Researcher: The target is a bacterial pyridoxamine 5'-phosphate oxidase N-terminal domain-containing protein.

Target sequence: MFGLARSGVLATHGEHGFPHLVPIVFGVVDDDTIVTAVDHKPKTSSNLVRLKNIARNPLVSVLVNDYHEDWSTLWWARADGIATVTNQIEERLAASLVHRYEDYSNTPPVGPWITIRVERWSGWSADTARLHVREDPA

Starting minibinder: EEEVIKVSSAGFRLLIRYILNSGPTSYEFYKEDGRYFFKFDKHVFELTKEQYRALRRMFFRFRQ

The predicted pose of the binder on its target:
């Protein structure tokens, strides 16, 4: 379910104790790593806030869900991890993000990059029978 | 202290059946000291790295 989500919410430790929440698009890499880039299209102060928050406290979460009126199909998933901000990123990690989105494939982001090393994956599902099943040999 | 259930190869198929027959449920995946854990319902399962990655893929990555 996390891998199917096209957007999520990045939570960082906000100034004065308030949580700070912003929408992100992201890629996922096999080593429990989430990659996102700071969206630079508008020169907004909100882009700087998430970077300042991560510098102050690198513990972050990413929440994904997908709302449907059929509530038996509802789910959410959350990754909790440690964020690092860099101006450059390994090509393999960048590809995990860039290849998921047409706009990024056309105009790759230039950074900064946020890389999250996930320590804990959590979730809830209304109906676990909808999970992708690959029957493994016993 | 929570009881940890080690999962054999045969036990992994039973665990998958248990998961798929459950109603609304929360779950967690985490690593600790090189060991791999999956919390589901009120149980903690210790998995091999391969079982952990396979099960996590089932929960967090779907094909369209």
């Amino acid at each position: 379910m996390f891998g199917l989500a096209r957007s999520g919410v990045l939570a960082t430790h906000g100034e004065h104790g308030f949580p700070h929440l912003v929408p992100i698009v992201f890629g996922v890499v096999d080593d429990d790593t989430i990659v996102t880039a700071v969206d630079h299209k508008p020169k907004t102060s909100s882009n700087l806030v998430r970077l300042k928050n991560i510098a102050r406290n690198p513990l972050v979460s990413v929440l994904v869900n997908d709302y449907h009126e059929d509530w038996s199909t509802l789910w959410w998933a959350r990754a909790d991890g440690i964020a690092t901000v860099t101006n450059q990123i390994e090509e393999r990690l960048a590809a995990s993000l860039v290849h998921r989105y047409e706009d990024y494939s056309n105009t790759p982001p230039v950074g900064p990059w946020i890389t999250i090393r996930v320590e804990r994956w959590s979730g809830w599902s209304a109906d676990t029978a909808r999970l992708h099943v690959r029957e493994d040999p016993a | 202290e929570e009881e940890v259930i080690k999962v054999s190869s045969a036990g992994f198929r039973l665990l998958i059946r248990y998961i798929l027959n459950s109603g609304p449920t929360s779950y967690e995946f985490y690593k600790e000291d090189g060991r791999y854990f999956f919390k589901f319902d009120k149980h903690v399962f210790e998995l091999t790295k391969e079982q952990y990655r396979a099960l996590r893929r089932m929960f967090f990555r779907f094909r369209q």

Modeller: Every structure and outcome here comes from computed predictions, not measurements.

Researcher: Would one anticipate the binder edit p.Arg13Glu to weaken binding?

Modeller: No, comparable binding is anticipated, so the starting design remains the baseline. Arg13, in the binder's first helix, only grazes target Asp136, and glutamate finds no steady partner. Binder Lys31 and Arg56 lose their salt bridges to target Asp32 without evident cost.

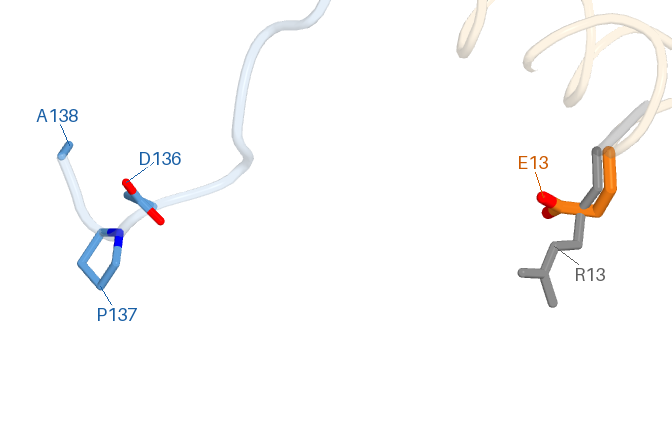
The p.Arg13Glu site near target Asp136, Pro137 and Ala138, with the old side chain gray, the new one orange and target residues blue. Dashes in these pictures mark polar contacts in a single prediction; the discussion ignores those that don't recur across predictions.

Researcher: If p.Leu20Ile were made, would binding suffer?

Modeller: No, it is predicted to hold steady, and the baseline stays. In the first helix, leucine rests against target Val133, whereas isoleucine meets target Ala129 and hydrogen-bonds through its backbone to target Thr128. That looks like an even trade.

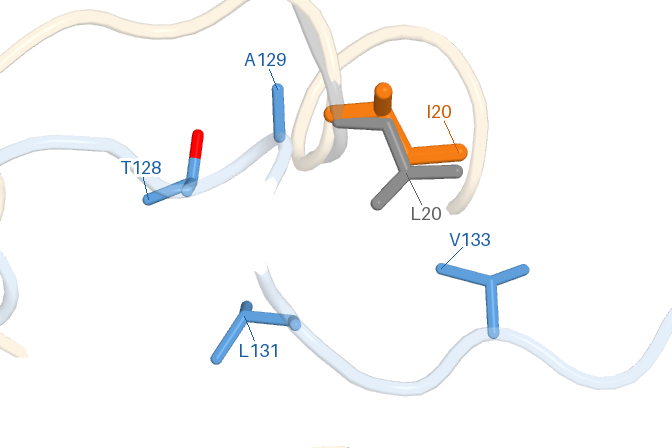
The p.Leu20Ile site with target Thr128, Ala129, Leu131 and Val133.

Researcher: How would p.Phe62Asn change engagement with the target?

Modeller: Modelled engagement is about the same, so the edit is dropped. This loop phenylalanine has no steady contact to lose in the current baseline. Asparagine settles against target Met1 and Leu131, while binder Phe60 leaves target Ala77.

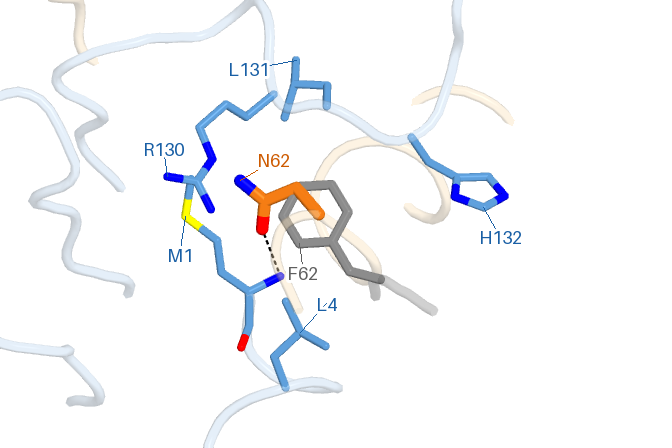
The p.Phe62Asn site with target Met1, Leu4 and Leu131.

Researcher: Would p.Phe60Leu likely compromise the binder's hold?

Modeller: Unlikely; the predicted hold tightens, and this becomes the baseline. Leucine, in the second helix, keeps the backbone hydrogen bonds to target Met1, Phe2 and Gly3 and the packing against target Phe2 and Trp121, but gives up target Ala77 and Ser122. Binder Arg57 now touches target Asp31, and the salt bridges to target Asp32 go. A smaller hydrophobic side chain may seat this region better, though the contacts alone don't explain the gain.

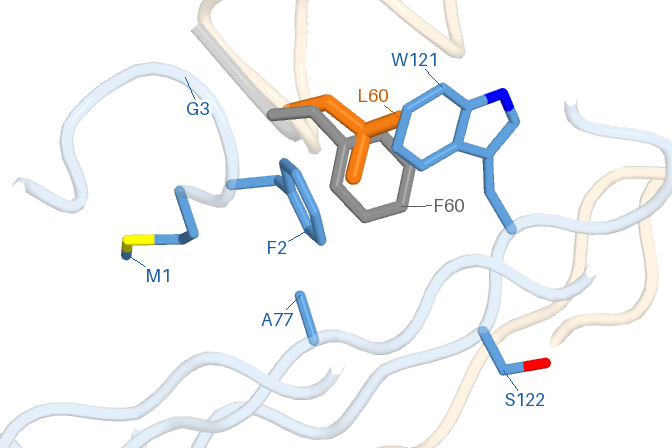
The p.Phe60Leu site with target Met1, Phe2, Gly3, Ala77 and Trp121.

Researcher: Gain, loss or no change from p.Phe62Leu?

Modeller: A predicted loss, so phenylalanine stays. In the new baseline, binder Phe62 nestles among target Phe2, Gly3, Val28, Asp31 and Trp121. Leucine merely brushes target Leu4, while binder Leu60 loses target Phe2 and binder Tyr30 loses target Arg120. Vacating that largely hydrophobic patch probably accounts for the cost.

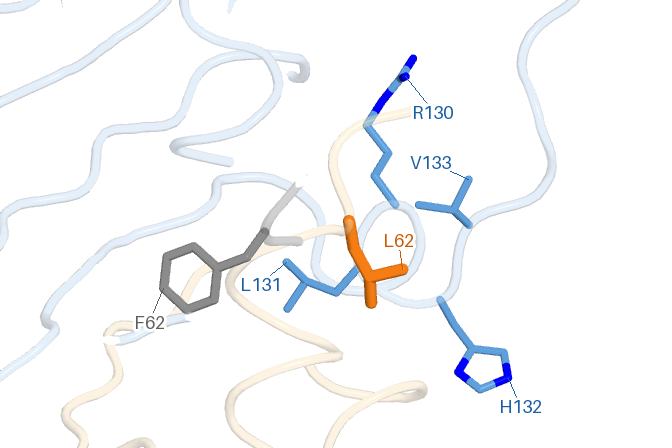
The p.Phe62Leu site, with the old binder laid onto the new pose, near target Arg130 through Val133.

Researcher: Rate p.Glu28Phe, p.Glu50Leu and p.Arg56Asn together: helps, hurts, or neutral?

Modeller: The set hurts predicted binding and is discarded. On the binder's first strand, Phe28 replaces a salt bridge to target Arg120 with packing. In its second helix, Leu50 scarcely reaches target Ala138, and Asn56 keeps a hydrogen bond to target Asp31's backbone but stops packing against that residue. Lost charge pairing may matter, but no edit is isolated.

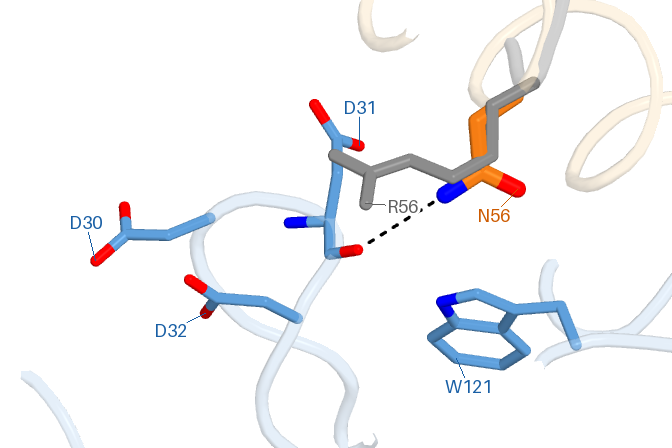
The p.Arg56Asn site with target Asp30, Asp31, Asp32 and Trp121.

Researcher: Would one anticipate a variant with p.Leu20Lys, p.Glu28Lys and p.Arg56Glu to bind less well than the baseline?

Modeller: Yes, weaker binding is anticipated, and none is kept. Binder Lys20 lies against target Val133, but binder Lys28 forfeits the salt bridge to target Arg120, and binder Glu56 brings negative charge beside target Asp31, despite hydrogen-bonding to target Trp121. The charge reversals are plausible causes.

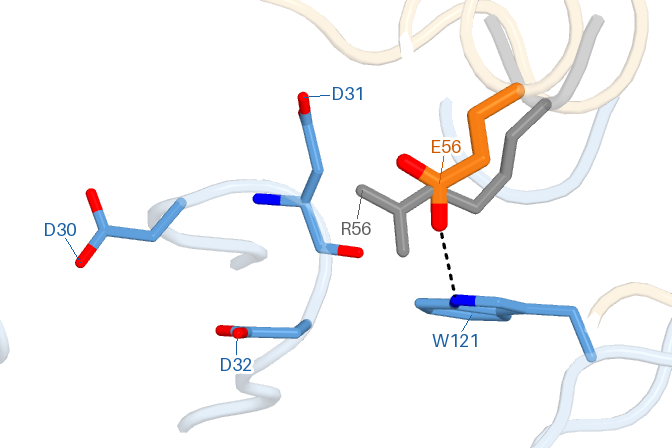
The p.Arg56Glu site with target Asp30, Asp31, Asp32 and Trp121.

Researcher: If p.Pro24Ala were made, would binding suffer?

Modeller: No, computed binding improves, and the edit joins the baseline. This loop proline leans on target Trp124 and Ala126. Alanine keeps only the latter contact but adds a backbone hydrogen bond there, and neighbouring binder Gly23 gains hydrogen bonds to target Thr128. Proline has a constrained backbone and no amide hydrogen, so replacing it probably lets the loop pair more closely with the target.

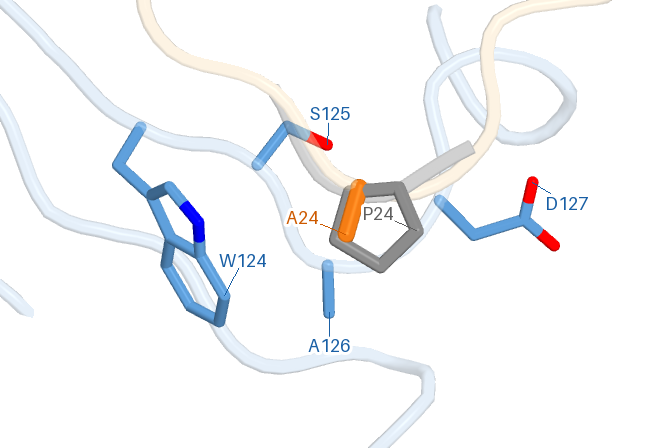
The p.Pro24Ala site with target Trp124 through Asp127.

Researcher: How would p.Lys6Pro change engagement?

Modeller: It leaves predicted engagement essentially unchanged and is not adopted. Neither residue at this binder loop position makes lasting contact with the target.

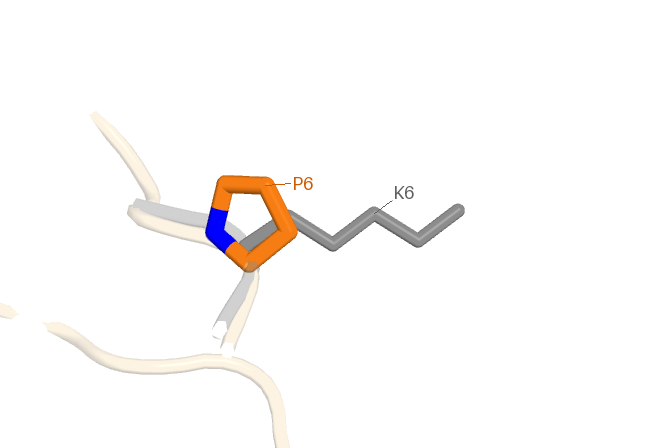
The p.Lys6Pro site, with no target residue close enough to draw.

Researcher: Would p.Phe62Leu likely compromise the hold of the present baseline?

Modeller: Unlikely; the modelled hold stays about the same, and phenylalanine is retained. This time leucine remains in the patch, keeping target Asp31 and Trp121 and exchanging target Val28 for Phe2. The edit's cost seems to depend on whether the side chain stays seated.

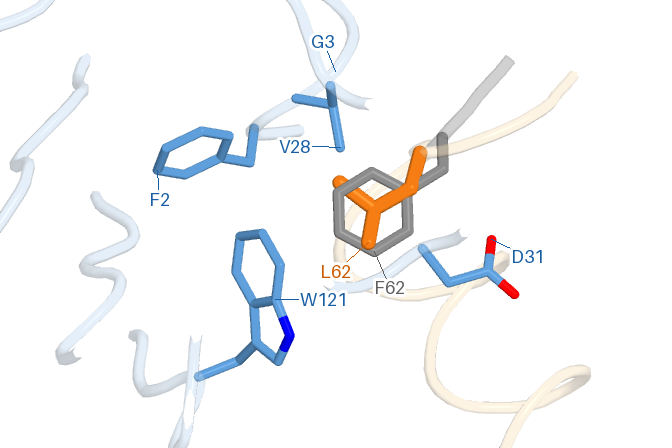
The p.Phe62Leu site with target Phe2, Val28, Asp31 and Trp121.

Researcher: Gain, loss or no change from p.Glu28Gln?

Modeller: No real change is predicted, so the baseline stands. Here binder Glu28 touches target Ser122 and has no salt bridge to surrender. The similarly sized glutamine preserves that contact and adds a hydrogen bond to the same serine, without apparent benefit.

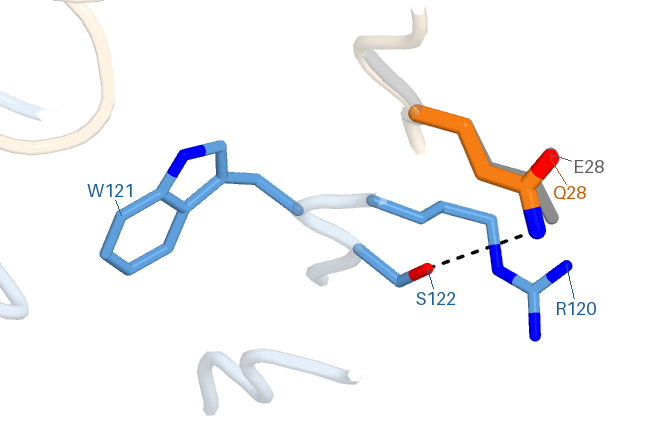
The p.Glu28Gln site with target Arg120, Trp121 and Ser122.

Researcher: Does combining p.Ile19Leu, p.Arg53Asp and p.Arg56Asp help, hurt, or prove neutral?

Modeller: It hurts computed binding, and all are dropped. Binder position 19 keeps its backbone hydrogen bond to target Thr128, while binder position 53 loses a glancing contact with target Asp31. Binder Arg56 forms salt bridges to target Asp31 and Asp32 and lies against target Trp121; aspartate loses all that and sits near the like-charged target Asp32. Repulsion probably contributes, though this step cannot separate the edits.

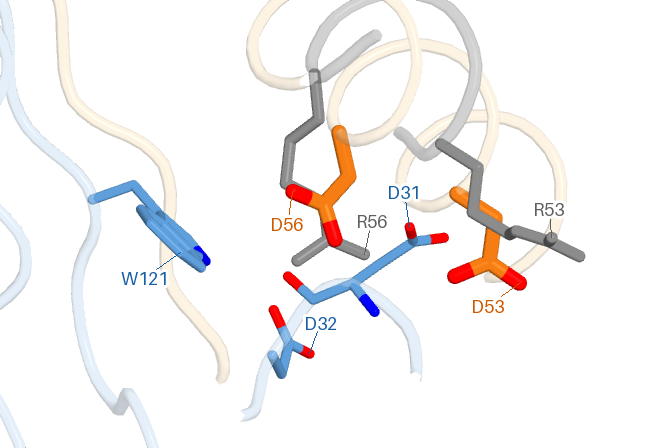
The p.Arg56Asp and p.Arg53Asp sites with target Asp31, Asp32 and Trp121.

Researcher: Would one anticipate poorer binding with p.Tyr30Trp, p.Lys31Pro and p.Phe62Leu?

Modeller: No, similar binding is expected, leaving the baseline in place. On the binder's first strand, Trp30 gains packing against target Arg120, while Pro31 loses lysine's salt bridge to target Asp32. Binder Leu62 stays on target Asp31 and Trp121, and binder Arg53 pairs with that aspartate. Gains and losses may cancel.

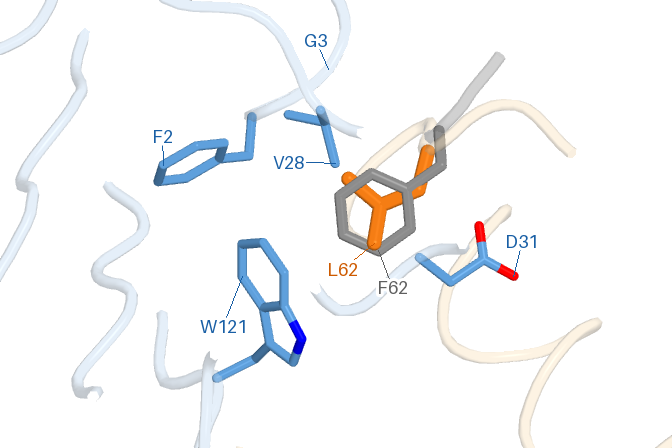
The p.Phe62Leu site with target Phe2, Gly3, Val28, Asp31 and Trp121.

Researcher: If p.Phe29Tyr were made, would binding suffer?

Modeller: Yes, predicted binding suffers greatly, so phenylalanine stays. Both residues, on the first strand, pack against target Trp121 and share a backbone hydrogen bond with it. Target Asp31 loses binder Phe62 but gains a salt bridge with binder Arg53. These shifts don't explain so large a drop; perhaps the added hydroxyl is poorly accommodated.

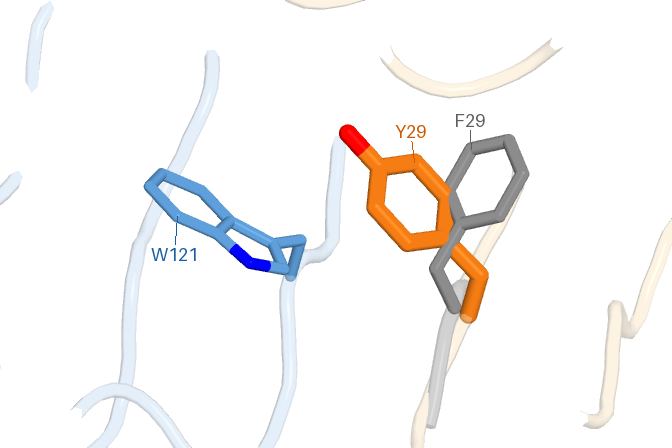
The p.Phe29Tyr site with target Trp121.

Researcher: How would p.Thr25Ala, p.Ser26Thr and p.Arg61Gly change engagement?

Modeller: They strengthen modelled engagement, and all enter the baseline. On the binder's first strand, Ala25 keeps the backbone hydrogen bond with target Ser125, and Thr26 still rests on target Trp124. In the binder's tail, Gly61 largely gives up arginine's contacts with target Met1, Leu4 and His132. Binder Arg53 gains a salt bridge to target Asp31, and binder Phe62 trades that aspartate for target Gly3. Threonine's preference for strands or glycine's flexibility could help, but the credit belongs to the set.

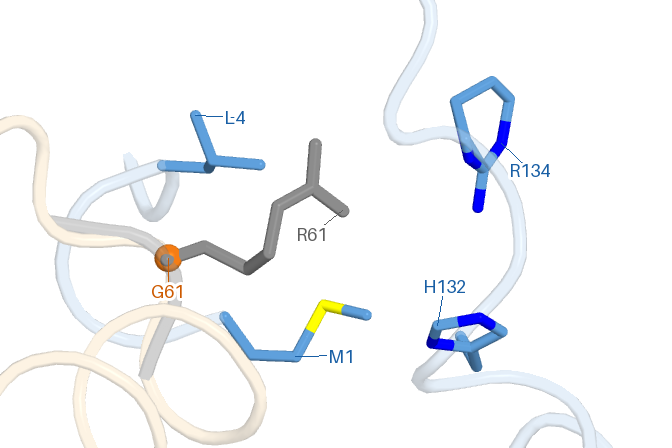
The p.Arg61Gly site with target Met1, Leu4, His132 and Arg134.

Researcher: Would p.Gly23Asp, p.Leu60Ala and p.Phe62Gln likely compromise the hold?

Modeller: Yes, the predicted hold weakens severely, and none carries forward. Binder Asp23 retains only part of the hydrogen bonding to target Thr128. Binder Ala60 no longer reaches target Phe2 or Trp121, and binder Gln62 leaves the same patch entirely. Stripping away hydrophobic packing is a likely cause, although the edits are confounded.

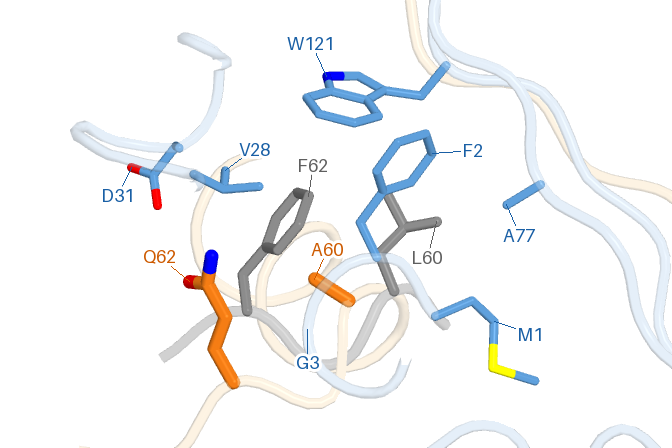
The p.Leu60Ala and p.Phe62Gln sites with target Phe2, Val28 and Trp121.

Researcher: Gain, loss or no change from p.Ser9Lys?

Modeller: No appreciable change is computed, and serine stays. This first-helix position has no persistent target contact with either side chain.

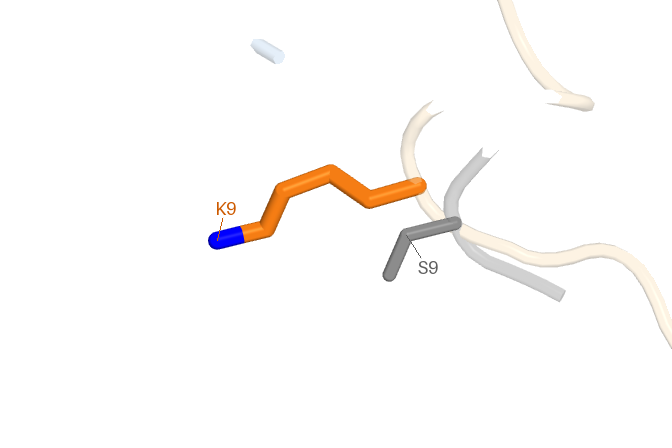
The p.Ser9Lys site, with no target residue near enough to show.

Researcher: Rate p.Glu50Arg: helps, hurts, or neutral?

Modeller: Neutral in the predictions, so it is set aside. Glutamate has no steady partner, whereas arginine reaches target Ala138, and binder Arg56 gains a salt bridge to target Asp31. Touching the very end of the target chain may be worth little.

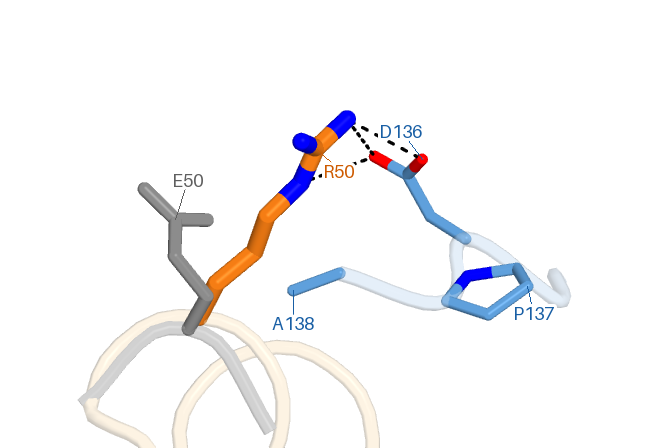
The p.Glu50Arg site with target Asp136, Pro137 and Ala138.

Researcher: Would one anticipate weaker binding with p.Glu50Lys, p.Arg57Ser and p.Phe62Leu?

Modeller: No, comparable binding is anticipated, and the baseline is unchanged. Binder Lys50 gains a salt bridge to target Asp136, and binder position 57 has no stable contact either way. Binder Leu62 keeps target Val28 and Trp121 but loses target Phe2 and Gly3, apparently covering enough of the patch.

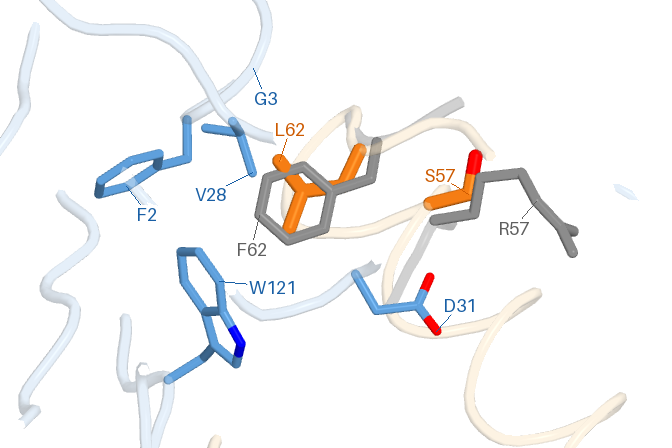
The p.Phe62Leu and p.Arg57Ser sites with target Phe2, Val28, Asp31 and Trp121.

Researcher: Which design comes out best overall?

Modeller: The one carrying p.Pro24Ala, p.Thr25Ala, p.Ser26Thr, p.Phe60Leu and p.Arg61Gly. It is predicted to bind far better than the start, with a confidently modelled interface.

Final sequence: EEEVIKVSSAGFRLLIRYILNSGAATYEFYKEDGRYFFKFDKHVFELTKEQYRALRRMFLGFRQ

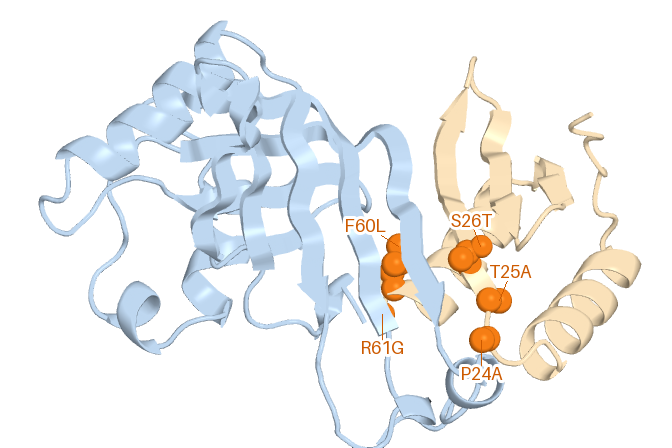
The whole final complex, with the target pale blue, the binder pale orange and side chains that differ from the start as orange spheres.

Researcher: What does this target want from a binder?

Modeller: The predictions favor backbone pairing from binder Gly23 through Phe29 along target Thr128 back to Trp121, with alanine preferred over proline at binder position 24. They also favor hydrophobic cover around target Trp121 and Phe2. On the binder, that means phenylalanine at 29, leucine at 60, whose backbone also bonds to the target's first residues, and phenylalanine at 62, where leucine is tolerated when it stays seated. Binder Met58 and Phe59 cover target Leu131.

For charge, they favor binder Lys31, Arg53 and Arg56 facing target Asp31 and Asp32, although individual salt bridges can be spared, and glutamate or glutamine at binder position 28. Edits at binder positions 6, 9, 13 and 50 offer no predicted gain. The changes to avoid in the binder are tyrosine at 29 and, judging from combined edits, an acid at 56 or small or polar replacements at 60 and 62 together.